The target was a FlgN family protein from Dethiobacter alkaliphilus.

Target sequence: MEVTLTELLDGLTEIYSRQKVLYGKLAEIALWEAKAIKERDMLGLIDLQQVEGQLMEQVQVLDDAKAQLKEVLLSKLPGRRLTMDQLACAAEPAAYIAHHKIVSEINNLLGEIEQTKRNNAYELSQTLQLNRHGVGA

Starting minibinder: SEIVKEALDVLKELLSNSENGKELVIELQELLKELVITSDDDDEEVRDIVIAILAILLLIIVVVYYGKGVSSGDSDADAKLSIWRRLRVDF

This is the structural model for those sequences.
């Protein structure tokens, strides 16, 4: 039985829904890392990074599943380009809307993760500078 | 101190021998934990080295875990991209 574009898109949306849970946990871990840095808890920071790695392994498994679905989806699209405009033309509106929404939510989480990680890197560099200038302890 | 010299030698070996970024991250994390556990709590030189390596590790983690767009298709157009380029999913 041939799989429709709507069914493929719904499959991608479901995989992204599972990844959203993982990215939510990663955003929380980035905040806990920020707290560990402020508290000078370097073992705690390393432990949190190892939990991050375990979660990213689960994200990678889901990325591999998405890549397989995306390849099939691309084979069914004119020009073999995967864009939101092409999906809007080819899939049922409800499936397109749900997919657009989950992609947007994940990108918001990735933005939160990026911002928190940028600040964490800055705070660590400030801690090192304070130690080098004899202000830290 | 001897502990710092040993840690720097291990770090040089890890950077020279690691063939993928995820393995490097794991090895650096294990090095850092061992360094912290085996050192005196008030050894400022060890503390400074741990913080310096952690700062580098943070940047490596961003690239290794989140930097999926860096690898292939747009390397020419994005050759000057910051390590902090916007993390996003296209589809």
């Amino acid at each position: 039985m041939e799989v429709t574009l709507t069914e493929l898109l719904d499959g991608l949306t479901e995989i992204y829904s599972r990844q959203k849970v993982l990215y939510g946990k990663l955003a929380e871990i980035a905040l806990w890392e920020a707290k560990a840095i402020k508290e000078r808890d370097m073992l705690g920071l390393i432990d949190l990074q190892q939990v991050e790695g375990q979660l990213m392994e689960q994200v990678q498994v889901l990325d591999d599943a998405k890549a397989q679905l995306k390849e099939v989806l691309l084979s069914k699209l004119p020009g073999r380009r995967l864009t939101m405009d092409q999906l809007a033309c080819a899939a049922e509106p409800a499936a397109y809307i749900a997919h657009h929404k989950i992609v947007s939510e994940i990108n918001n989480l990735l933005g939160e993760i990026e911002q928190t990680k940028r600040n964490n890197a800055y705070e660590l560099s400030q801690t090192l500078q304070l130690n080098r200038h004899g202000v830290g302890a | 101190s001897e502990i710092v010299k040993e840690a720097l030698d291990v770090l040089k070996e890890l950077l020279s021998n690691s063939e993928n970024g995820k393995e490097l991250v794991i090895e650096l994390q294990e090095l850092l934990k061992e360094l912290v556990i085996t050192s005196d709590d008030d050894d400022e030189e060890v503390r400074d080295i741990v913080i310096a390596i952690l700062a580098i590790l943070l940047l490596i983690i961003v690239v290794v875990y989140y930097g999926k767009g860096v690898s292939s298709g747009d390397s020419d157009a994005d050759a000057k991209l910051s390590i902090w380029r916007r993390l996003r999913v296209d589809f």

Nothing was tested at the bench, so every structure and every effect on binding below is a computed prediction.

Adding p.Lys22Thr, p.Arg47Lys and p.Trp84Glu to the binder was predicted to weaken binding relative to the starting design, which served as the reference. Binder Lys22 and Arg47 had only grazed the target, but Trp84 had rested against target Lys117 and Arg118. Glutamate might have paired with those positive residues, yet it made no lasting contact, and the binder shifted. Losing the broad indole ring was a plausible cause, although three simultaneous substitutions could not be judged separately.

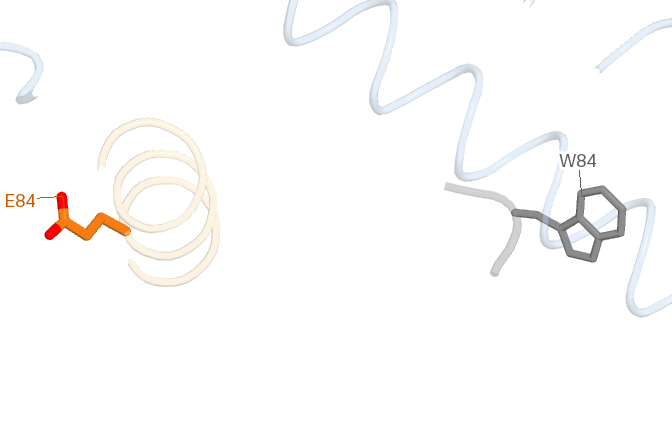
The p.Trp84Glu site, with the old binder laid onto the new pose, shows the old side chain in gray and the new in orange, with no target residue (blue in close-ups) near enough to draw. Here and below, any dashes link polar atoms that lie close in one sampled model; only those that persist from model to model count as bonds in the text.

In the model, p.Leu32Phe, p.Val36Ser and p.Arg47Phe rendered the binder far less sticky toward the target. Binder Phe32 reached target Met42, Leu43 and Ile46, and Phe47 lay against target Asn131. However, the small, polar Ser36 barely reached target Leu43, which valine had covered, and binder Glu30 lost its hydrogen bond to target Gln50. The added aromatic contacts apparently did not make up for these losses.

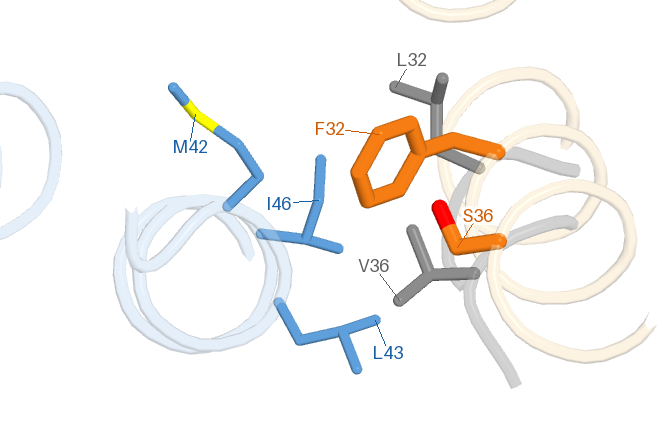
Substitutions p.Leu32Phe and p.Val36Ser are shown with target Met42, Leu43 and Ile46.

It seemed that p.Arg47Leu, p.Tyr65Met and p.Tyr66Lys left predicted affinity far lower. The binder's tyrosines had covered the surface around target Glu52 and Met56, with Tyr66 hydrogen bonding to Glu52. In a shifted pose, Met65 lay among target Leu26, Met56, Leu110 and Ile113, while Lys66 formed a salt bridge with target Glu114 but sat near the like-charged Arg118. Leu47 made no stable contact. Replacing both rings together may have removed support for the original pose.

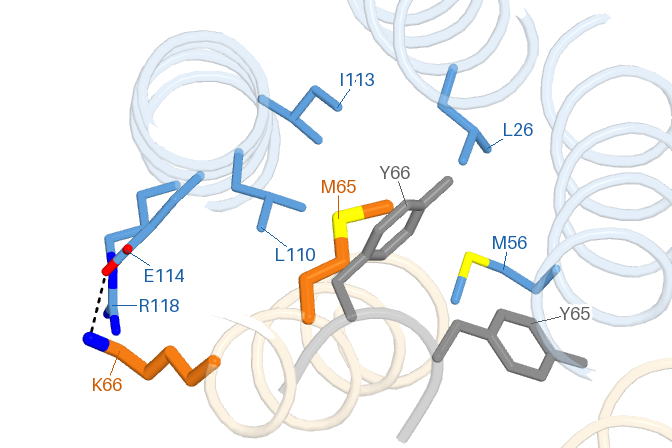
With the old binder laid onto the new pose, p.Tyr65Met and p.Tyr66Lys appear beside target Met56, Leu110, Glu114 and Arg118.

By the computation, p.Gln29Ala, p.Leu32Tyr and p.Arg85Gln appeared to compromise binding severely, and the mutant could not be placed reliably. In the reference, binder Gln29 lay against target Ile46 and Gln50, Leu32 just brushed Ile46, and Arg85 had no regular partner. Alanine would shorten a contacting side chain and tyrosine might crowd the same patch, but both explanations remained conjecture.

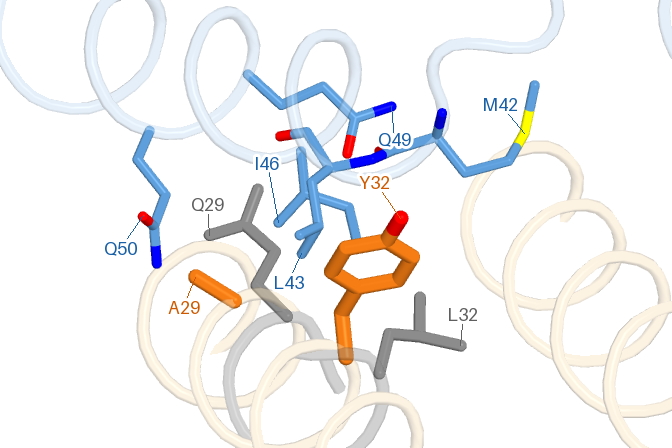
With the mutant laid onto the reference pose, p.Gln29Ala and p.Leu32Tyr appear near target Leu43, Ile46 and Gln50.

Introducing p.Lys22His, p.Leu54Asp and p.Arg85Asn was expected to make binding weaker. Binder Leu54 had nestled against target Met42 and Leu45. Aspartate kept those neighbours, reached target Leu124 and hydrogen bonded to target Gln49, but the pose moved. A carboxylate gives up favorable interactions with water when it enters a greasy site, and that cost probably exceeded the gain. Neither His22 nor Asn85 engaged the target steadily.

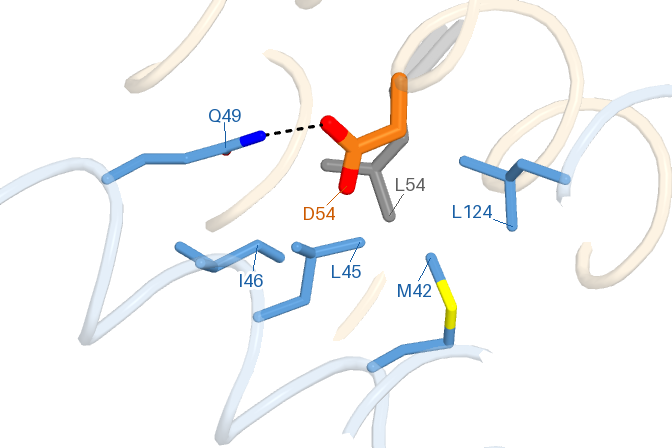
Substitution p.Leu54Asp is shown with target Met42, Leu45, Gln49 and Leu124.

As modelled, p.Tyr65Glu, p.Arg86Gln and p.Phe91Leu left the binder about as sticky as before, and the reference was retained. Glu65 kept only target Met56 of the tyrosine's partners, and position 86 stayed out of contact. Leu91 lost everything the binder's terminal phenylalanine had held, including packing against target Lys70 and Leu82 and backbone hydrogen bonds to target Tyr16 and Lys70. The pose also shifted. The contacts did not explain why these losses cost so little.

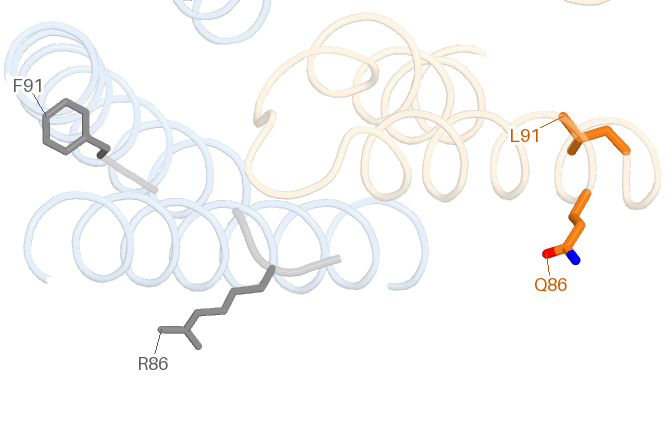
Substitutions p.Phe91Leu and p.Arg86Gln are shown with the old binder laid onto the new pose and no target residue close enough to draw.

Together, p.Lys33Arg, p.Val62Gln and p.Ala77Pro seemed to leave predicted affinity higher, and this mutant became the reference. Binder Arg33 preserved the lysine's packing on target Leu43 and Ile46, its salt bridge with Asp47 and its hydrogen bond to Gln50. Arginine suits such a site because its stem can cover nonpolar groups while its tip donates several hydrogen bonds. Gln62 lay against target Met56, whereas valine had met Lys117, and the loop residue Pro77 had no steady partner. Binder Gln29 also gained a hydrogen bond to target Gln50. No single substitution could be given the credit.

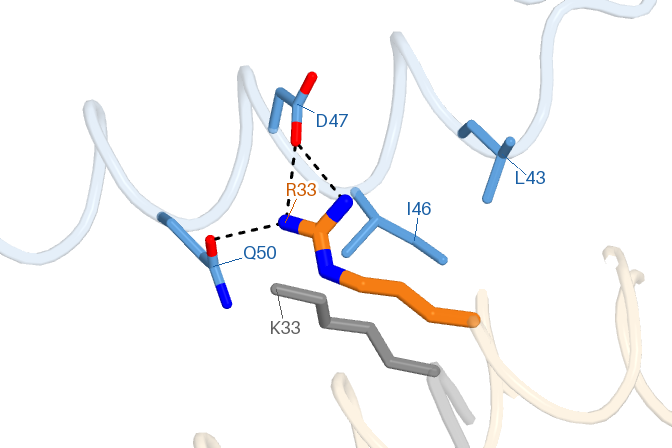
Substitution p.Lys33Arg is shown with target Leu43, Ile46, Asp47 and Gln50.

According to the prediction, p.Glu44Asp, p.Asp48Ser and p.Ile61Lys appeared to compromise binding. Binder Lys61 replaced isoleucine's packing on target Gln49 and Glu52 with a hydrogen bond to the Gln49 backbone and a salt bridge to Glu52. Meanwhile, Ser48 only skimmed target Leu128 and Asn131, where aspartate had supplied packing and a hydrogen bond, and position 44 lost a marginal contact. Exposed salt bridges compete with water, so this one may have repaid little of what was lost.

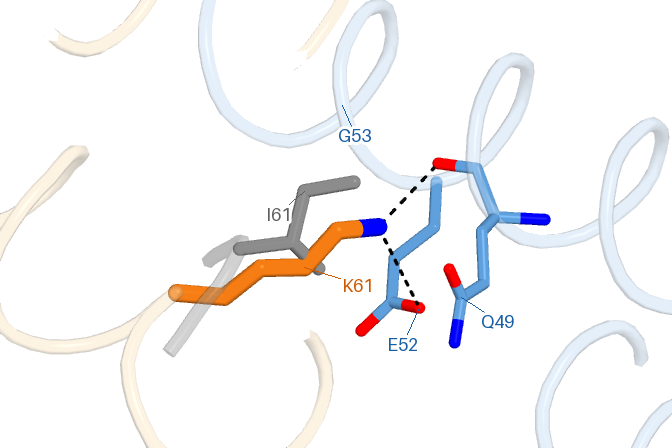
Substitution p.Ile61Lys is shown with target Gln49, Glu52 and Gly53.

Adding p.Ala55Gly, p.Leu58Glu and p.Tyr66Lys was predicted to tighten binding, and all three were carried into a new reference. Binder Leu58 had simply leaned on target Asn120. Glutamate added hydrogen bonds to target Gln49 and Asn120 and a salt bridge with Lys117, a network that plausibly outweighed the nearby negative charges of target Glu33 and Glu52. Gly55 gave up most of alanine's contact with target Leu124, while binder Leu59 gained contact with target Arg118.

Binder Lys66 stayed against target Met56 and turned the tyrosine's hydrogen bond with target Asp63 into a salt bridge. The same lysine had faced target Glu114 in an earlier, much poorer mutant, so its value may have depended on its surroundings.

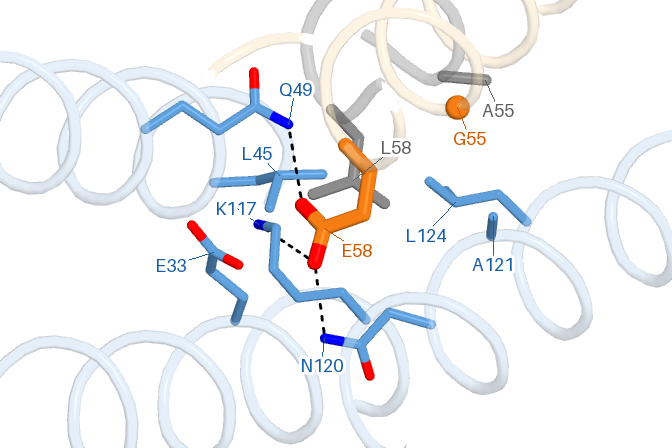
Substitutions p.Leu58Glu and p.Ala55Gly are shown with target Glu33, Gln49, Lys117, Asn120 and Leu124.

In the model, p.Asp48Ala, p.Leu54Val and p.Gln62Lys made the binder much less sticky. Ala48 could not hydrogen bond to target Asn131, and the shorter Val54 kept target Leu45 but no longer reached Met42 or Ile46. In the current reference, binder Gln62 hydrogen bonded to target Glu52. Lysine lost that contact despite its complementary charge, keeping only target Met56. All three substitutions removed interactions, and each could have contributed.

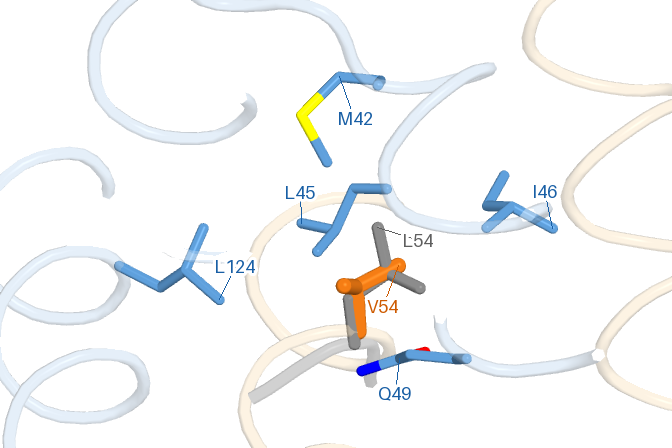
Substitution p.Leu54Val is shown with target Met42, Leu45, Ile46 and Gln49.

The substitutions p.Gln29Arg, p.Asp48Phe and p.Glu58Lys seemed to leave predicted affinity far lower, with no dependable pose. Reversing the charge at binder position 58 would set lysine against target Lys117, the glutamate's former partner. Phe48 could not keep the hydrogen bond to target Asn131, and Arg29 would add bulk and charge beside target Gln50. The charge reversal was a natural suspect, though it was not tested alone.

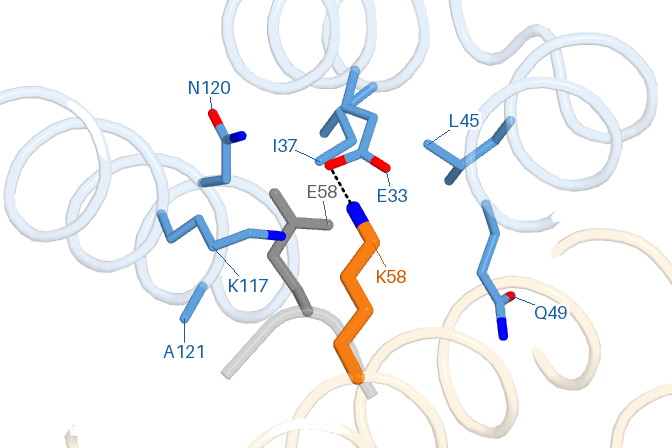
Substitution p.Glu58Lys is shown with target Glu33, Gln49, Lys117 and Asn120.

By the calculation, p.Arg33Pro, p.Leu54Thr and p.Leu59Phe appeared to damage binding greatly, and no trustworthy complex emerged. Proline would remove the salt bridge with target Asp47 and, lacking a backbone amide hydrogen, could disrupt the binder's second helix. Threonine would offer target Met42, Leu45 and Ile46 a shorter, more polar partner. Phenylalanine might not fit where binder Leu59 had met target Arg118 and Ala121.

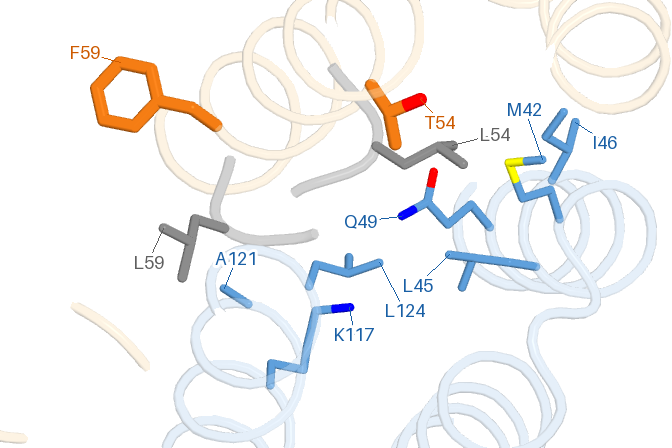
With the mutant laid onto the reference pose, p.Leu54Thr and p.Leu59Phe appear near target Met42, Leu45, Ile46 and Ala121.

Introducing p.Glu30Lys, p.Arg33Gln and p.Gly55Glu was expected to make binding far weaker, and the binder's position became uncertain. Binder Glu30 and Arg33 had both hydrogen bonded to target Gln50, and neutral glutamine could not reproduce the arginine's salt bridge with target Asp47. Glu55 would bring a charged side chain toward the nonpolar target residues Ala121 and Leu124, where only alanine or glycine had sat before.

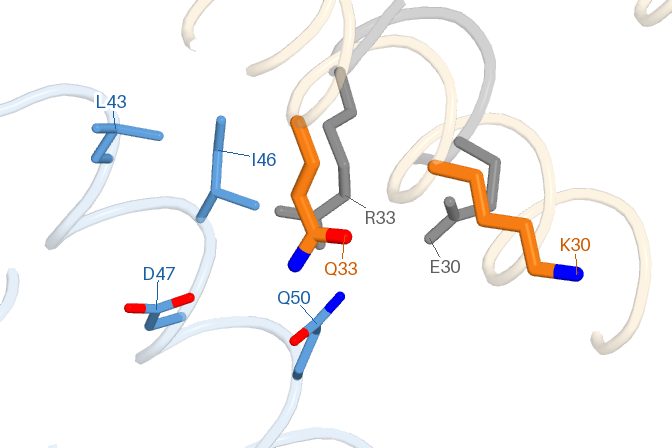
Substitutions p.Arg33Gln and p.Glu30Lys are shown with target Leu43, Ile46, Asp47 and Gln50.

As computed, p.Ile51Val, p.Leu57Val and p.Arg88Ile rendered the binder far less sticky. Binder Val51 still met target Leu124 and Leu128, and Val57 settled against target Gln49, while Ile88 lost the arginine's contact with target Asn107. The pose shifted, and hydrogen bonds from binder Glu30 to target Gln50 and from binder Asp48 to target Asn131 disappeared. The local changes looked too modest to explain so large a drop.

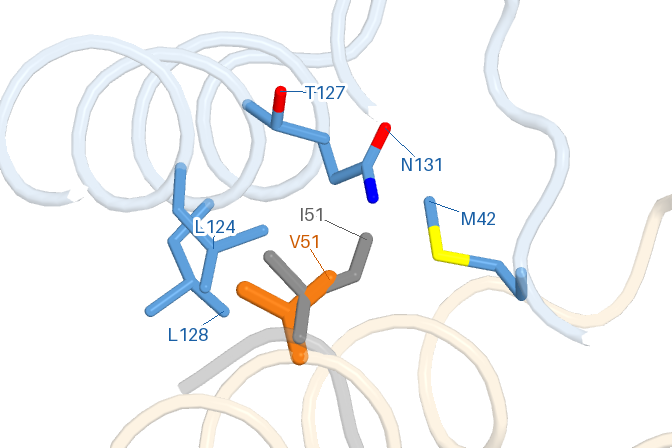
Substitution p.Ile51Val is shown with target Leu124, Thr127, Leu128 and Asn131.

It seemed that p.Ile37Glu, p.Leu54Val and p.Tyr65Gln left predicted affinity much lower. Binder Glu37 abandoned target Leu43, and Val54 again fell short of target Met42 and Ile46. Gln65 made only glancing contacts, whereas the tyrosine ring had spread across target Gly53, Met56 and Glu57. Nonpolar cover thinned at three separate places, which probably accounted for the decline.

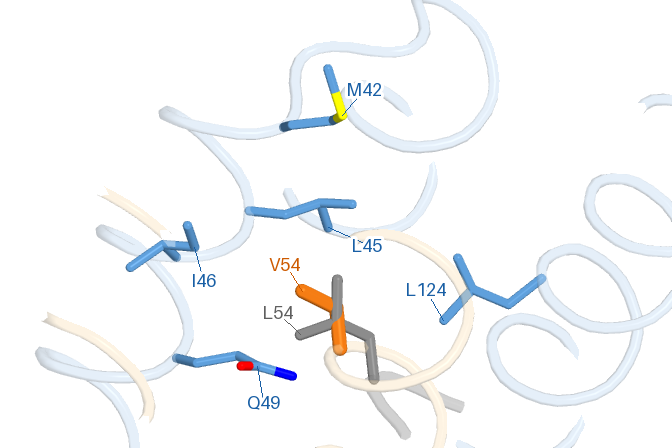
Substitution p.Leu54Val is drawn among target Met42, Leu45, Ile46 and Leu124.

According to the model, p.Asp48Leu, p.Leu54Val and p.Ile61Val appeared to compromise binding heavily. Binder Leu48 kept target Leu128 but lost the hydrogen bond to Asn131, and Val61 scarcely reached target Gln49 and Glu52. Val54 gave up the same two partners as before. Its repeated presence in much poorer mutants suggested that leucine's reach mattered, although valine always arrived with other substitutions.

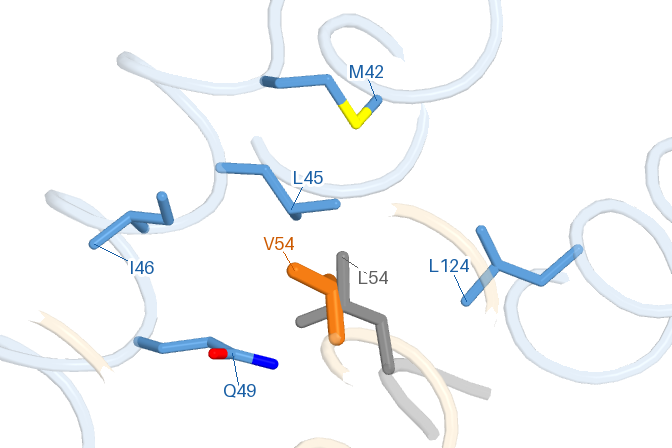
Substitution p.Leu54Val appears beside target Met42, Leu45, Ile46 and Gln49.

Adding p.Glu58Pro, p.Ile61Val and p.Val89Ser was predicted to weaken binding sharply. Binder Pro58 lost the glutamate's polar network, only brushing target Gln49 and Lys117, and may have distorted the third helix. In the shifted pose, Val61 had no stable partner. Ser89 lost valine's packing against target Tyr16 and Val103, along with its backbone hydrogen bond to target Asn107.

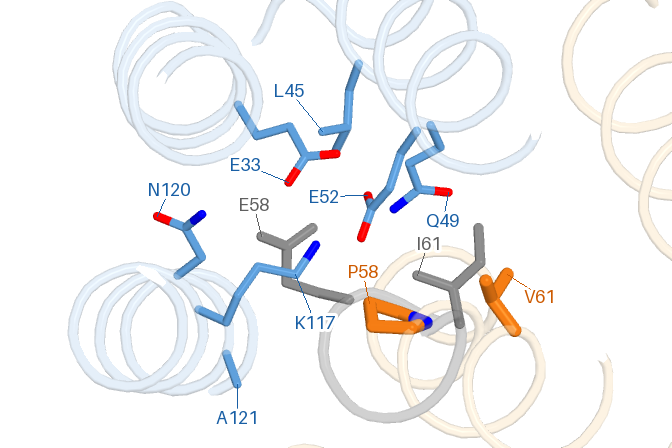
Substitutions p.Glu58Pro and p.Ile61Val are shown with target Gln49, Glu52, Lys117 and Asn120.

In the prediction, p.Asp48Thr, p.Gln62Pro and p.Tyr65Glu made the binder less sticky. Binder Thr48 lay against target Leu128 and Arg132 without bonding to Asn131, and Pro62 kept target Met56 but lost the hydrogen bond to Glu52. Glu65 still met target Gly53 and Met56, now with a like charge near Glu57. Because Glu65 had earlier appeared in a neutral mutant, the lost hydrogen bonds or the helical proline may have mattered more.

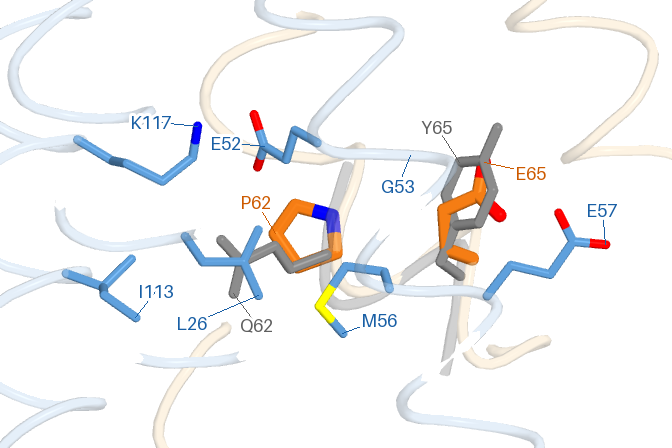
Substitutions p.Tyr65Glu and p.Gln62Pro are shown with target Glu52, Gly53, Met56 and Glu57.

Together, p.Arg33Lys, p.Leu59Met and p.Val89Ile seemed to leave predicted affinity far lower, with no reliable pose. All three were conservative, and binder Lys33 had paired with target Asp47 in the starting design. Methionine might have fitted target Arg118 and Ala121 less well, or isoleucine crowded target Tyr16 and Val103, but the reference contacts offered no clear explanation.

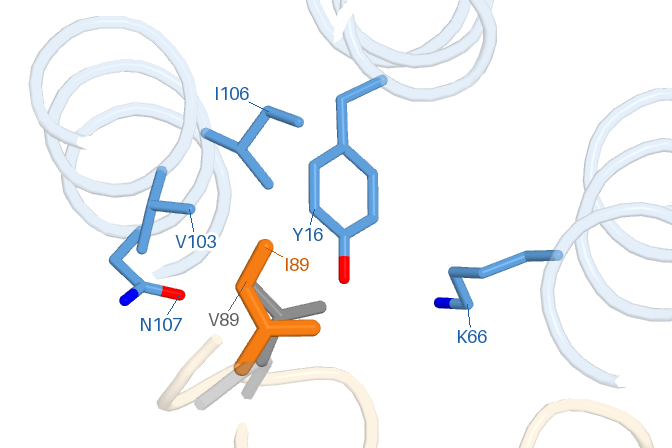
Substitution p.Val89Ile is shown with target Tyr16, Val103, Ile106 and Asn107.

The best design was therefore the reference carrying p.Lys33Arg, p.Ala55Gly, p.Leu58Glu, p.Val62Gln, p.Tyr66Lys and p.Ala77Pro. It was predicted to bind far better than the starting design, through a confidently modelled interface.

Final sequence: SEIVKEALDVLKELLSNSENGKELVIELQELLRELVITSDDDDEEVRDIVIAILGILELIIQVVYKGKGVSSGDSDPDAKLSIWRRLRVDF

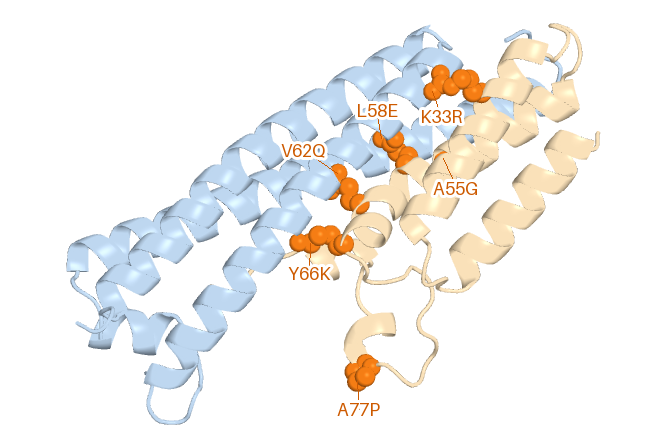
The whole final complex is shown with the target in pale blue, the binder in pale orange and the side chains that differ from the start as orange spheres.

With the caution that no substitution was tried alone, the predictions favored nonpolar cover for the target's greasy patches. Binder Leu54 spanned target Met42, Leu45 and Ile46, binder Val36 and Ile37 covered target Leu43, and binder Ile51 met target Leu124 and Leu128. Binder Leu59, Ile61 and Tyr65 added packing along the third helix. Beyond it, binder Trp84 lay against target Ile113, Glu114 and Lys117, and binder Val89 against target Tyr16 and Val103.

Around this packing, the predictions favored well-placed polar groups: binder Arg33 for target Asp47 and Gln50, binder Glu30 for Gln50, binder Asp48 for target Asn131, and binder Glu58 for target Gln49, Lys117 and Asn120. Binder Gln62 and Lys66 answered target Glu52 and Asp63, respectively, while position 55 stayed small. They disfavored mutants that shortened Leu54 or made it polar, replaced Asp48, reversed the charge at 58, or put proline into the contacting helices.